# Recognizing the Nonpolar Face of A-type ATP Synthase Subunit F

The site on A-type ATP synthase subunit F poses a mixed chemical problem. Nonpolar side chains from helices and strands lie among charged residues and exposed backbone groups, which are costly to remove from water without a partner.

Target sequence: MELAVVGSSEFVTGFRLAGIKKIYEAKSDELESVVTKVLKDSDVGIFVIHEDDFNKLPEILRDTLSESVDPTVVTLGGTGESSNLREKIKQSVGVDLWK

Starting binder, an 83-residue helical miniprotein: SLHRMAVKQIIGVLVQLAQKAPKIGARQARIRANLVKRFKKIFESFKGMFKKNGMKDDEKLVEIALKTAKIVEKKLEKVIKNN

Computed backbone of the complex, before any changes:
């Protein structure tokens, strides 16, 4: 079971650097077909997409992704999304790791 | 830097996996636990590189990432054991 990442060159480059194998660079006009392909891939257990790209998808596909448990769908903002990273970590793990 | 961005992105993945944990089955919990183990190895590799190059702020960030990953891993192990 693998993690798959869909998005722009800027979005996927960090995951590629981290050794993620299932990288799908996609332009806006390719998003729907690429996302559909990833959902059919039985080796994908976790699917990562940028929030802006997710919002460009047709509503039916957005609903499918939001309801999916396997693969688990993760929507991320850009690096600026981490502007409240400390609070998000605290909320998810119950501990302030910066103390 | 690209390594710093990768660390932040992977933390984002860890956070969402933790938030979505309560209703997953044993198969998904095992997939997530294995992925978290891979992330820990990636973080250790980046930590070594940050230390070698004197990048103290990035080293601190990856230490936080490792702590986050360890906590998420323990939560997933409890889900696996209880199922």
């Amino acid at each position: 079971m693998e993690l798959a990442v869909v998005g722009s060159s800027e979005f996927v480059t960090g995951f590629r650097l981290a050794g993620i194998k299932k990288i799908y660079e996609a332009k806006s006009d390719e998003l729907e077909s690429v996302v559909t392909k990833v959902l059919k891939d039985s080796d994908v257990g976790i699917f990562v997409i940028h929030e802006d790209d997710f919002n460009k998808l047709p509503e039916i596909l957005r609903d499918t992704l939001s309801e999916s448990v396997d693969p688990t769908v993760v929507t991320l903002g850009g690096t600026g999304e981490s502007s409240n990273l400390r609070e998000k970590i605290k909320q998810s793990v119950g501990v302030d790791l910066w103390k | 830097s690209l390594h710093r961005m990768a660390v932040k992105q992977i933390i984002g993945v860890l956070v969402q996996l933790a938030q979505k944990a309560p209703k997953i089955g044993a198969r998904q919990a095992r997939i997530r636990a294995n992925l978290v183990k891979r992330f820990k190895k990636i973080f250790e590799s980046f930590k070594g590189m940050f230390k070698k190059n004197g990048m103290k702020d990035d080293e601190k960030l990856v230490e936080i990432a490792l702590k986050t990953a360890k906590i998420v891993e323990k939560k997933l192990e409890k889900v696996i054991k209880n199922n």

All structures and effects on binding described here come from a prediction model, not from experiment. Each mutant alters the running best binder.

## Helix 2 and the target's strands

The first mutant combines R38Y and K75T. Binder Arg38 forms a salt bridge with target Glu2, and Lys75, on helix 3, hydrogen-bonds to the backbone of target Ser92. The pair is predicted to strengthen binding and becomes the running best. Tyr38 lies against target Met1 and bonds to the Ala18 backbone, while Thr75 has no lasting contact. Tyrosine's ring and hydroxyl may suit this partly nonpolar patch, though either mutation could be responsible.

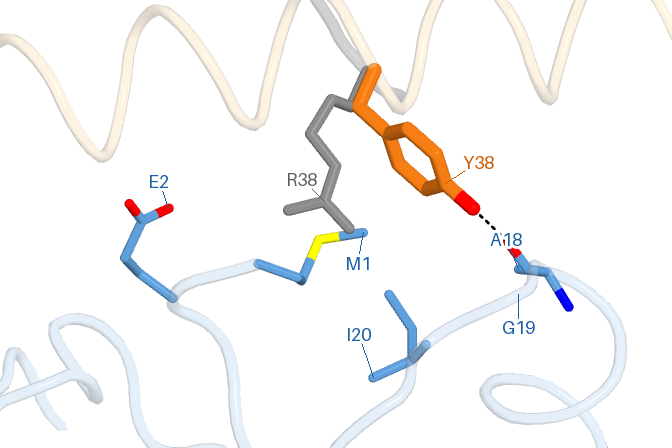
R38Y near target Met1, Glu2 and Ala18, with the old side chain gray, the new one orange and target residues blue. Only one of the repeated predictions is pictured each time, with dashes for its possible hydrogen bonds; only those that persist from model to model count as bonds in the text.

L17Y and K20W replace helix 1 residues that touch target Ile46 and bond to the Val73 backbone, respectively. By the model, this mutant is far less likely to bind. Tyr17 still meets target Ile46, but Trp20 finds no steady partner, and binder Val13 loses its packing. Large rings may fit poorly against these strands.

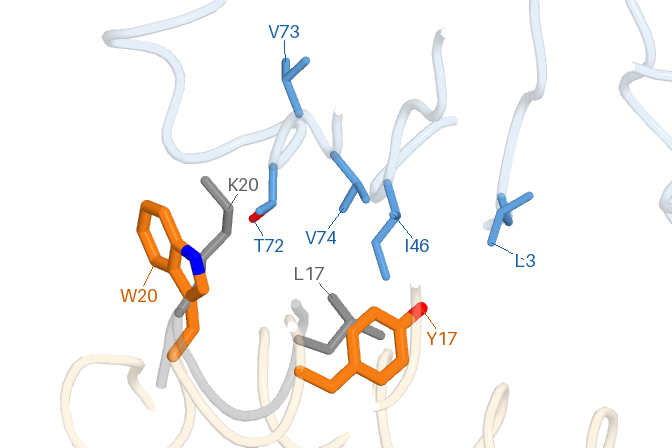
L17Y and K20W beside target Ile46, Thr72 and Val73.

Next come Q28R, L35F and T68F. Binder Gln28 hydrogen-bonds to target Gly45 and Thr72, Leu35 touches target Leu3, and Thr68 grazes target Ile89, Val93 and Leu97. Predicted binding is about unchanged, so the running best stands. Arg28 rests on target Val69, Phe35 spreads across the target's N-terminus, Gly45 and Ile46, and Phe68 engages what threonine grazed. Added packing may offset lost hydrogen bonds.

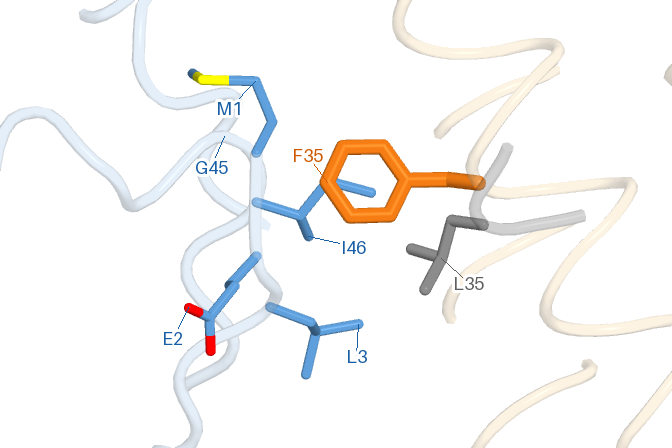
L35F among target Met1, Leu3 and Ile46.

L2N, at a leucine touching target Thr13, is paired with Q28R, at the same hydrogen-bonding glutamine. The model suggests that this probably weakens binding. Asn2 keeps the leucine's contact, and Arg28 forms a salt bridge with target Asp70. Binder Arg27 loses its own bridge to that aspartate, so the new one may add little.

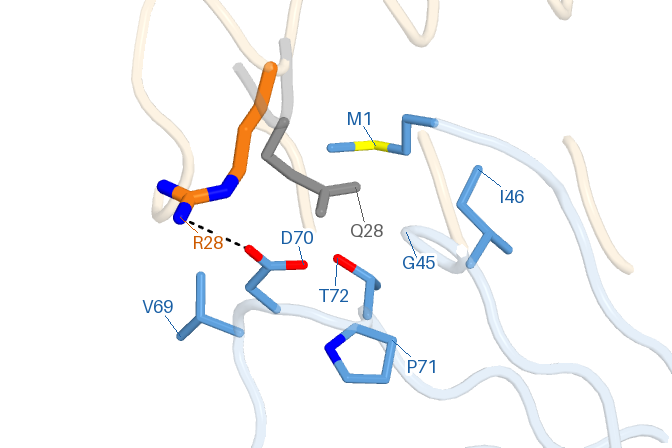
Q28R near target Gly45, Asp70 and Thr72.

## The target's C-terminal helix and N-terminal edge

Another mutant joins L2N, Y38R and T68F. Binder Leu2 touches target Thr13, Tyr38 engages target Met1 and Ala18, and Thr68 skims the target's C-terminal helix. Together the mutations are predicted to impair binding. Asn2 adds target Leu17, Arg38 regains target Glu2, and Phe68 settles against the helix as binder Val15 loses target Ile89 and Ser92. Lost nonpolar surface at positions 2 and 38 may outweigh the new ring here.

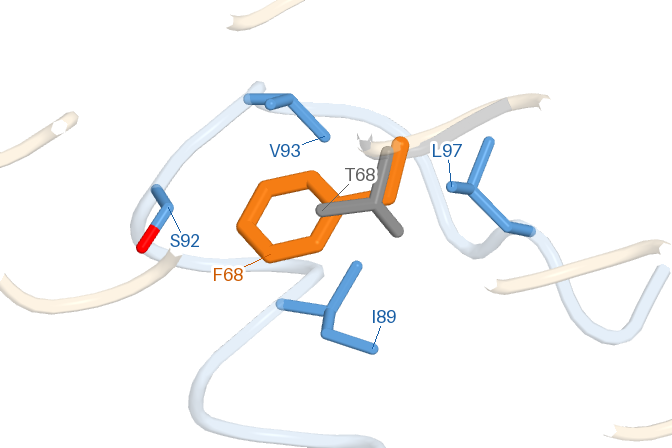
T68F against target Ile89, Ser92, Val93 and Leu97.

V13I, K23R, L35D and Y38E arrive together. Binder Val13 touches target Phe15 and Val48, Lys23 has no regular partner, and Leu35 and Tyr38 cover target Leu3 and Met1. Binding is predicted to weaken greatly. The binder docks differently: Ile13 meets target Ser83 and Lys88, Glu38 reaches target Arg86 and Trp98, and the other new residues make only glancing contact. Carboxylates near target Leu3 and Glu2 plausibly disfavor the original pose.

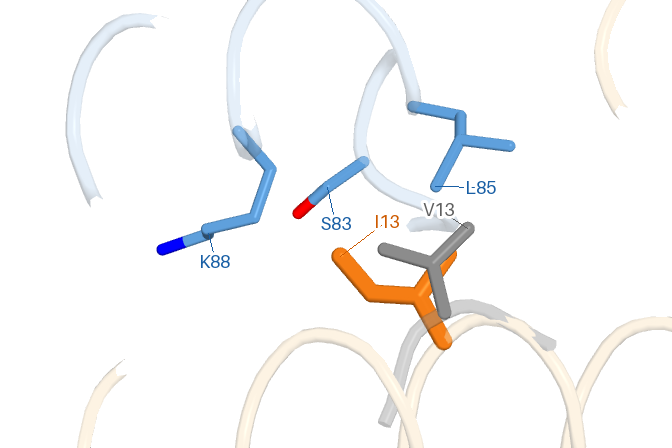
V13I near target Ser83, Leu85 and Lys88, with the old binder laid onto the new pose.

V15I enlarges a valine lying on target Ile89 and Ser92, while Y38R removes the tyrosine from target Met1 and Ala18. The model finds this mutant much less likely to bind. Ile15 adds target Lys88, Arg38 pairs with target Glu2, and binder Ile31 shifts from target Glu2 and Gly45 to Met1. These contacts do not explain so large a loss.

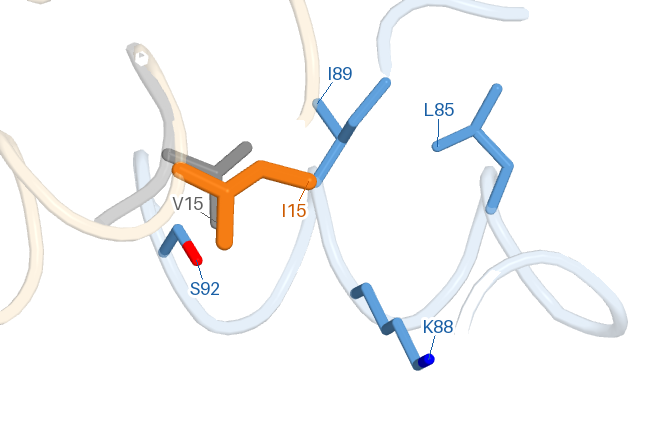
V15I beside target Lys88, Ile89 and Ser92.

V13I, V15I, L35F and T68F all add nonpolar bulk. Binder Val13 and Leu35 touch target Phe15, Val48 and Leu3, while binder Val15 and, faintly, Thr68 meet the target's C-terminal helix. The set is predicted to improve binding slightly and is carried forward. Ile13 gains target Val74, Ile15 trades target Ser92 for Lys88, and both phenylalanines pack broadly, as before. Fuller burial probably helps, although binder Gln28 loses its hydrogen bonds and no single mutation can be credited.

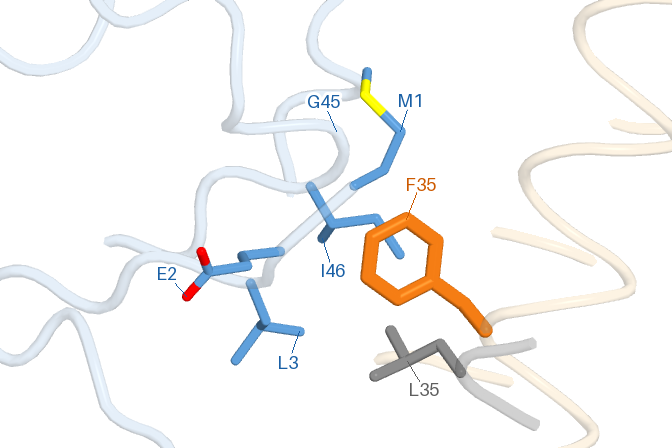
L35F with target Met1, Glu2, Leu3, Gly45 and Ile46.

## Around target Thr72

I10L, Q28R and R32L alter an isoleucine grazing target Phe15, a glutamine now resting on target Val69, and an arginine bonded to target Thr72. Slightly more likely to bind by the model, this mutant becomes the running best. Leu10 remains marginal, while Leu32 covers target Ile46 and Thr72. Arg28 bridges to target Asp70 and bonds to the Gly45 and Val69 backbones. Q28R accompanied no gain earlier, so its value may depend on neighbors such as Leu32.

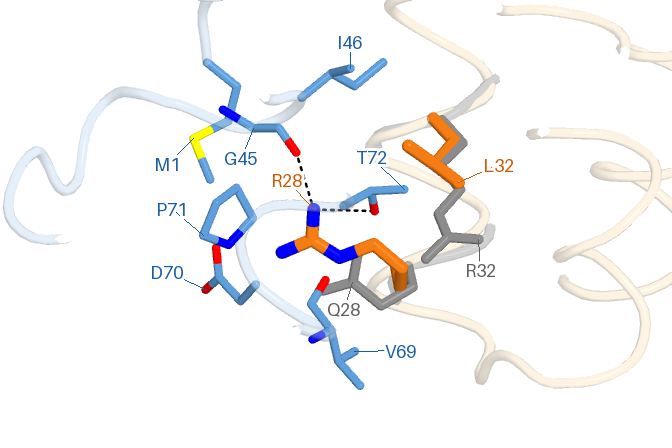
Q28R and R32L near target Ile46, Val69, Asp70 and Thr72.

Q16N shortens a glutamine that touches target Val74 and bonds to the Thr75 backbone. With it come Y38R, at a tyrosine now against target Ile20, and T75K, at an unengaged threonine. Predicted binding hardly moves, and the mutant is set aside. Asn16 keeps only the packing, Lys75 brushes target Ser92 and Val93, and Arg38 bonds to target Met1 and Glu2. Polar gains and losses may cancel.

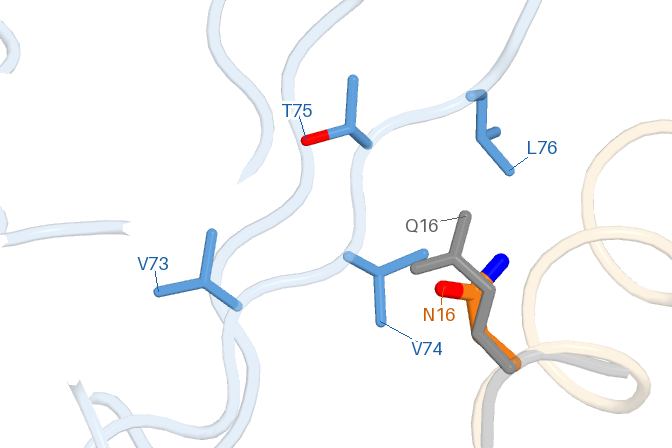
Q16N beside target Val74 and Thr75.

M5K, A6K and K20F all fall on helix 1. Binder Met5 skims target Glu10 and Gly14, Ala6 sits on that glycine, and Lys20 engages target Thr72 and Val73. The mutations are predicted to impair binding severely. The model cannot place the binder reliably, leaving no contacts to interpret. Lysine may be too large for position 6, and a ring may again fit poorly at 20.

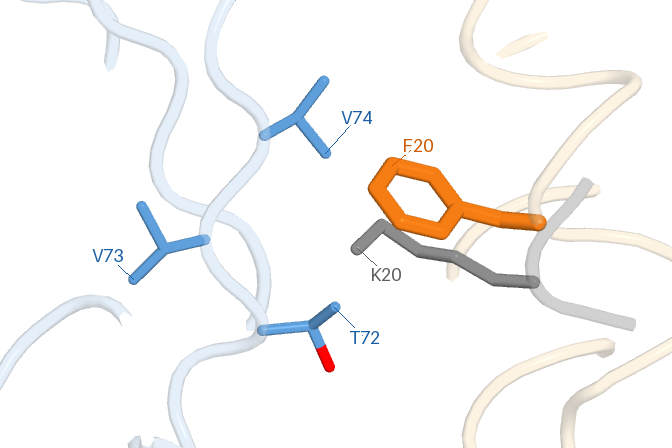
K20F with target Thr72, Val73 and Val74.

## Rim and center of the interface

K8L replaces a lysine lying along target Leu85, and G48K a glycine without a stable target contact. The model predicts essentially unchanged binding, and neither is kept. Leu8 moves to target Gly80 and Lys48 stays free, suggesting tolerant positions. Binder Lys20 loses its backbone hydrogen bond without evident cost.

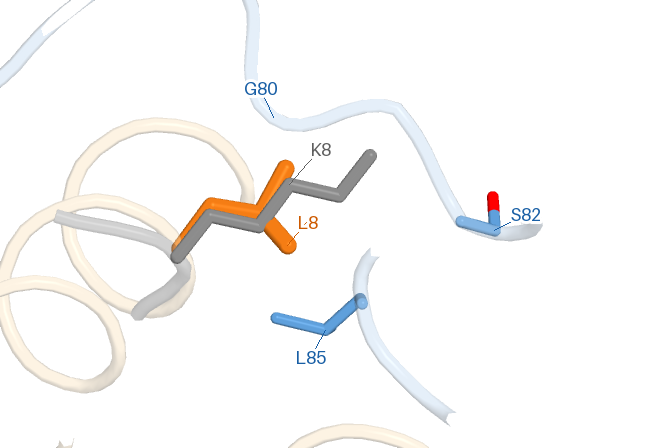
K8L near target Gly80, Ser82 and Leu85.

H3Q and L61V change a histidine on target Leu17 and a leucine just reaching target Trp98. This mutant is about as likely to bind, by the model, and the running best stays. Gln3 preserves the histidine's contact, while Val61 gives up one that probably matters little.

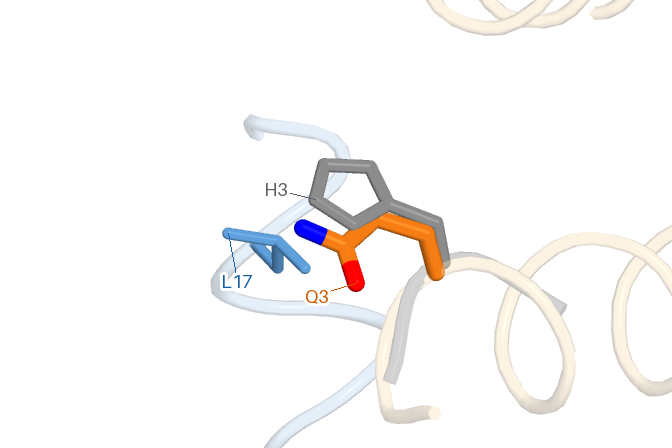
H3Q beside target Leu17.

G12E, L32D, F35T and F68T introduce polar side chains. Binder Gly12 grazes target Leu76, Leu32 and Phe35 cover the target's strands around Ile46, and Phe68 covers its C-terminal helix. The combination is predicted to weaken binding. Glu12 gains a salt bridge to target Lys88, but Thr35 retains only target Ile46, and Asp32 and Thr68 scarcely reach the surface. The ion pair apparently cannot repay the lost packing.

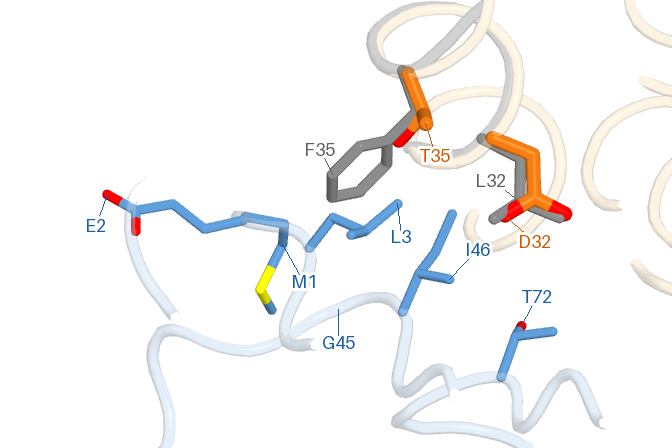
F35T and L32D near target Leu3, Ile46 and Thr72.

## What the site wants

The overall best design carries I10L, V13I, V15I, Q28R, R32L, L35F, R38Y, T68F and K75T. By the model, it is far more likely to bind than the starting binder.

Final sequence: SLHRMAVKQLIGILIQLAQKAPKIGARRARILANFVKYFKKIFESFKGMFKKNGMKDDEKLVEIALKFAKIVEKTLEKVIKNN

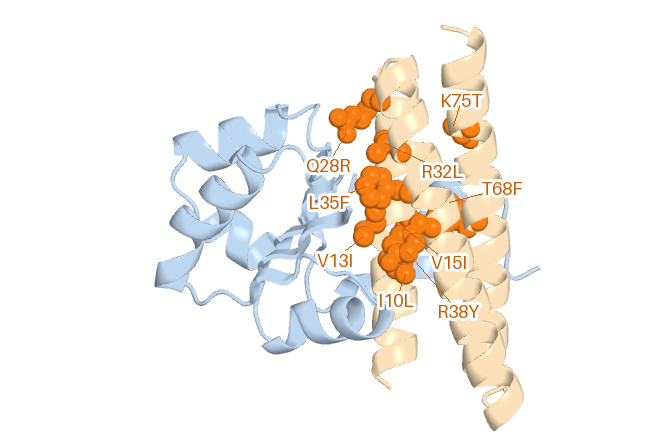
The final complex, with the target pale blue, the binder pale orange and side chains that differ from the start as orange spheres.

The predictions favor broad nonpolar coverage: isoleucine at binder positions 13 and 15, leucine at 32, and phenylalanine at 35 and 68, spanning the target's strands and C-terminal helix. Around these, binder Arg28 pairs with target Asp70, while binder Gln16 and Lys20 offer backbone hydrogen bonds that appear individually dispensable. Tyrosine looks the safer choice at 38, although arginine is tolerated in one combination. Positions 3, 8, 48 and 61 accept the replacements tried.

The predictions disfavor mutants with aspartate at 32 or 35, aromatic rings at 20, or lysines at 5 and 6. Since every mutant combines mutations, these preferences are inferences about groups of changes.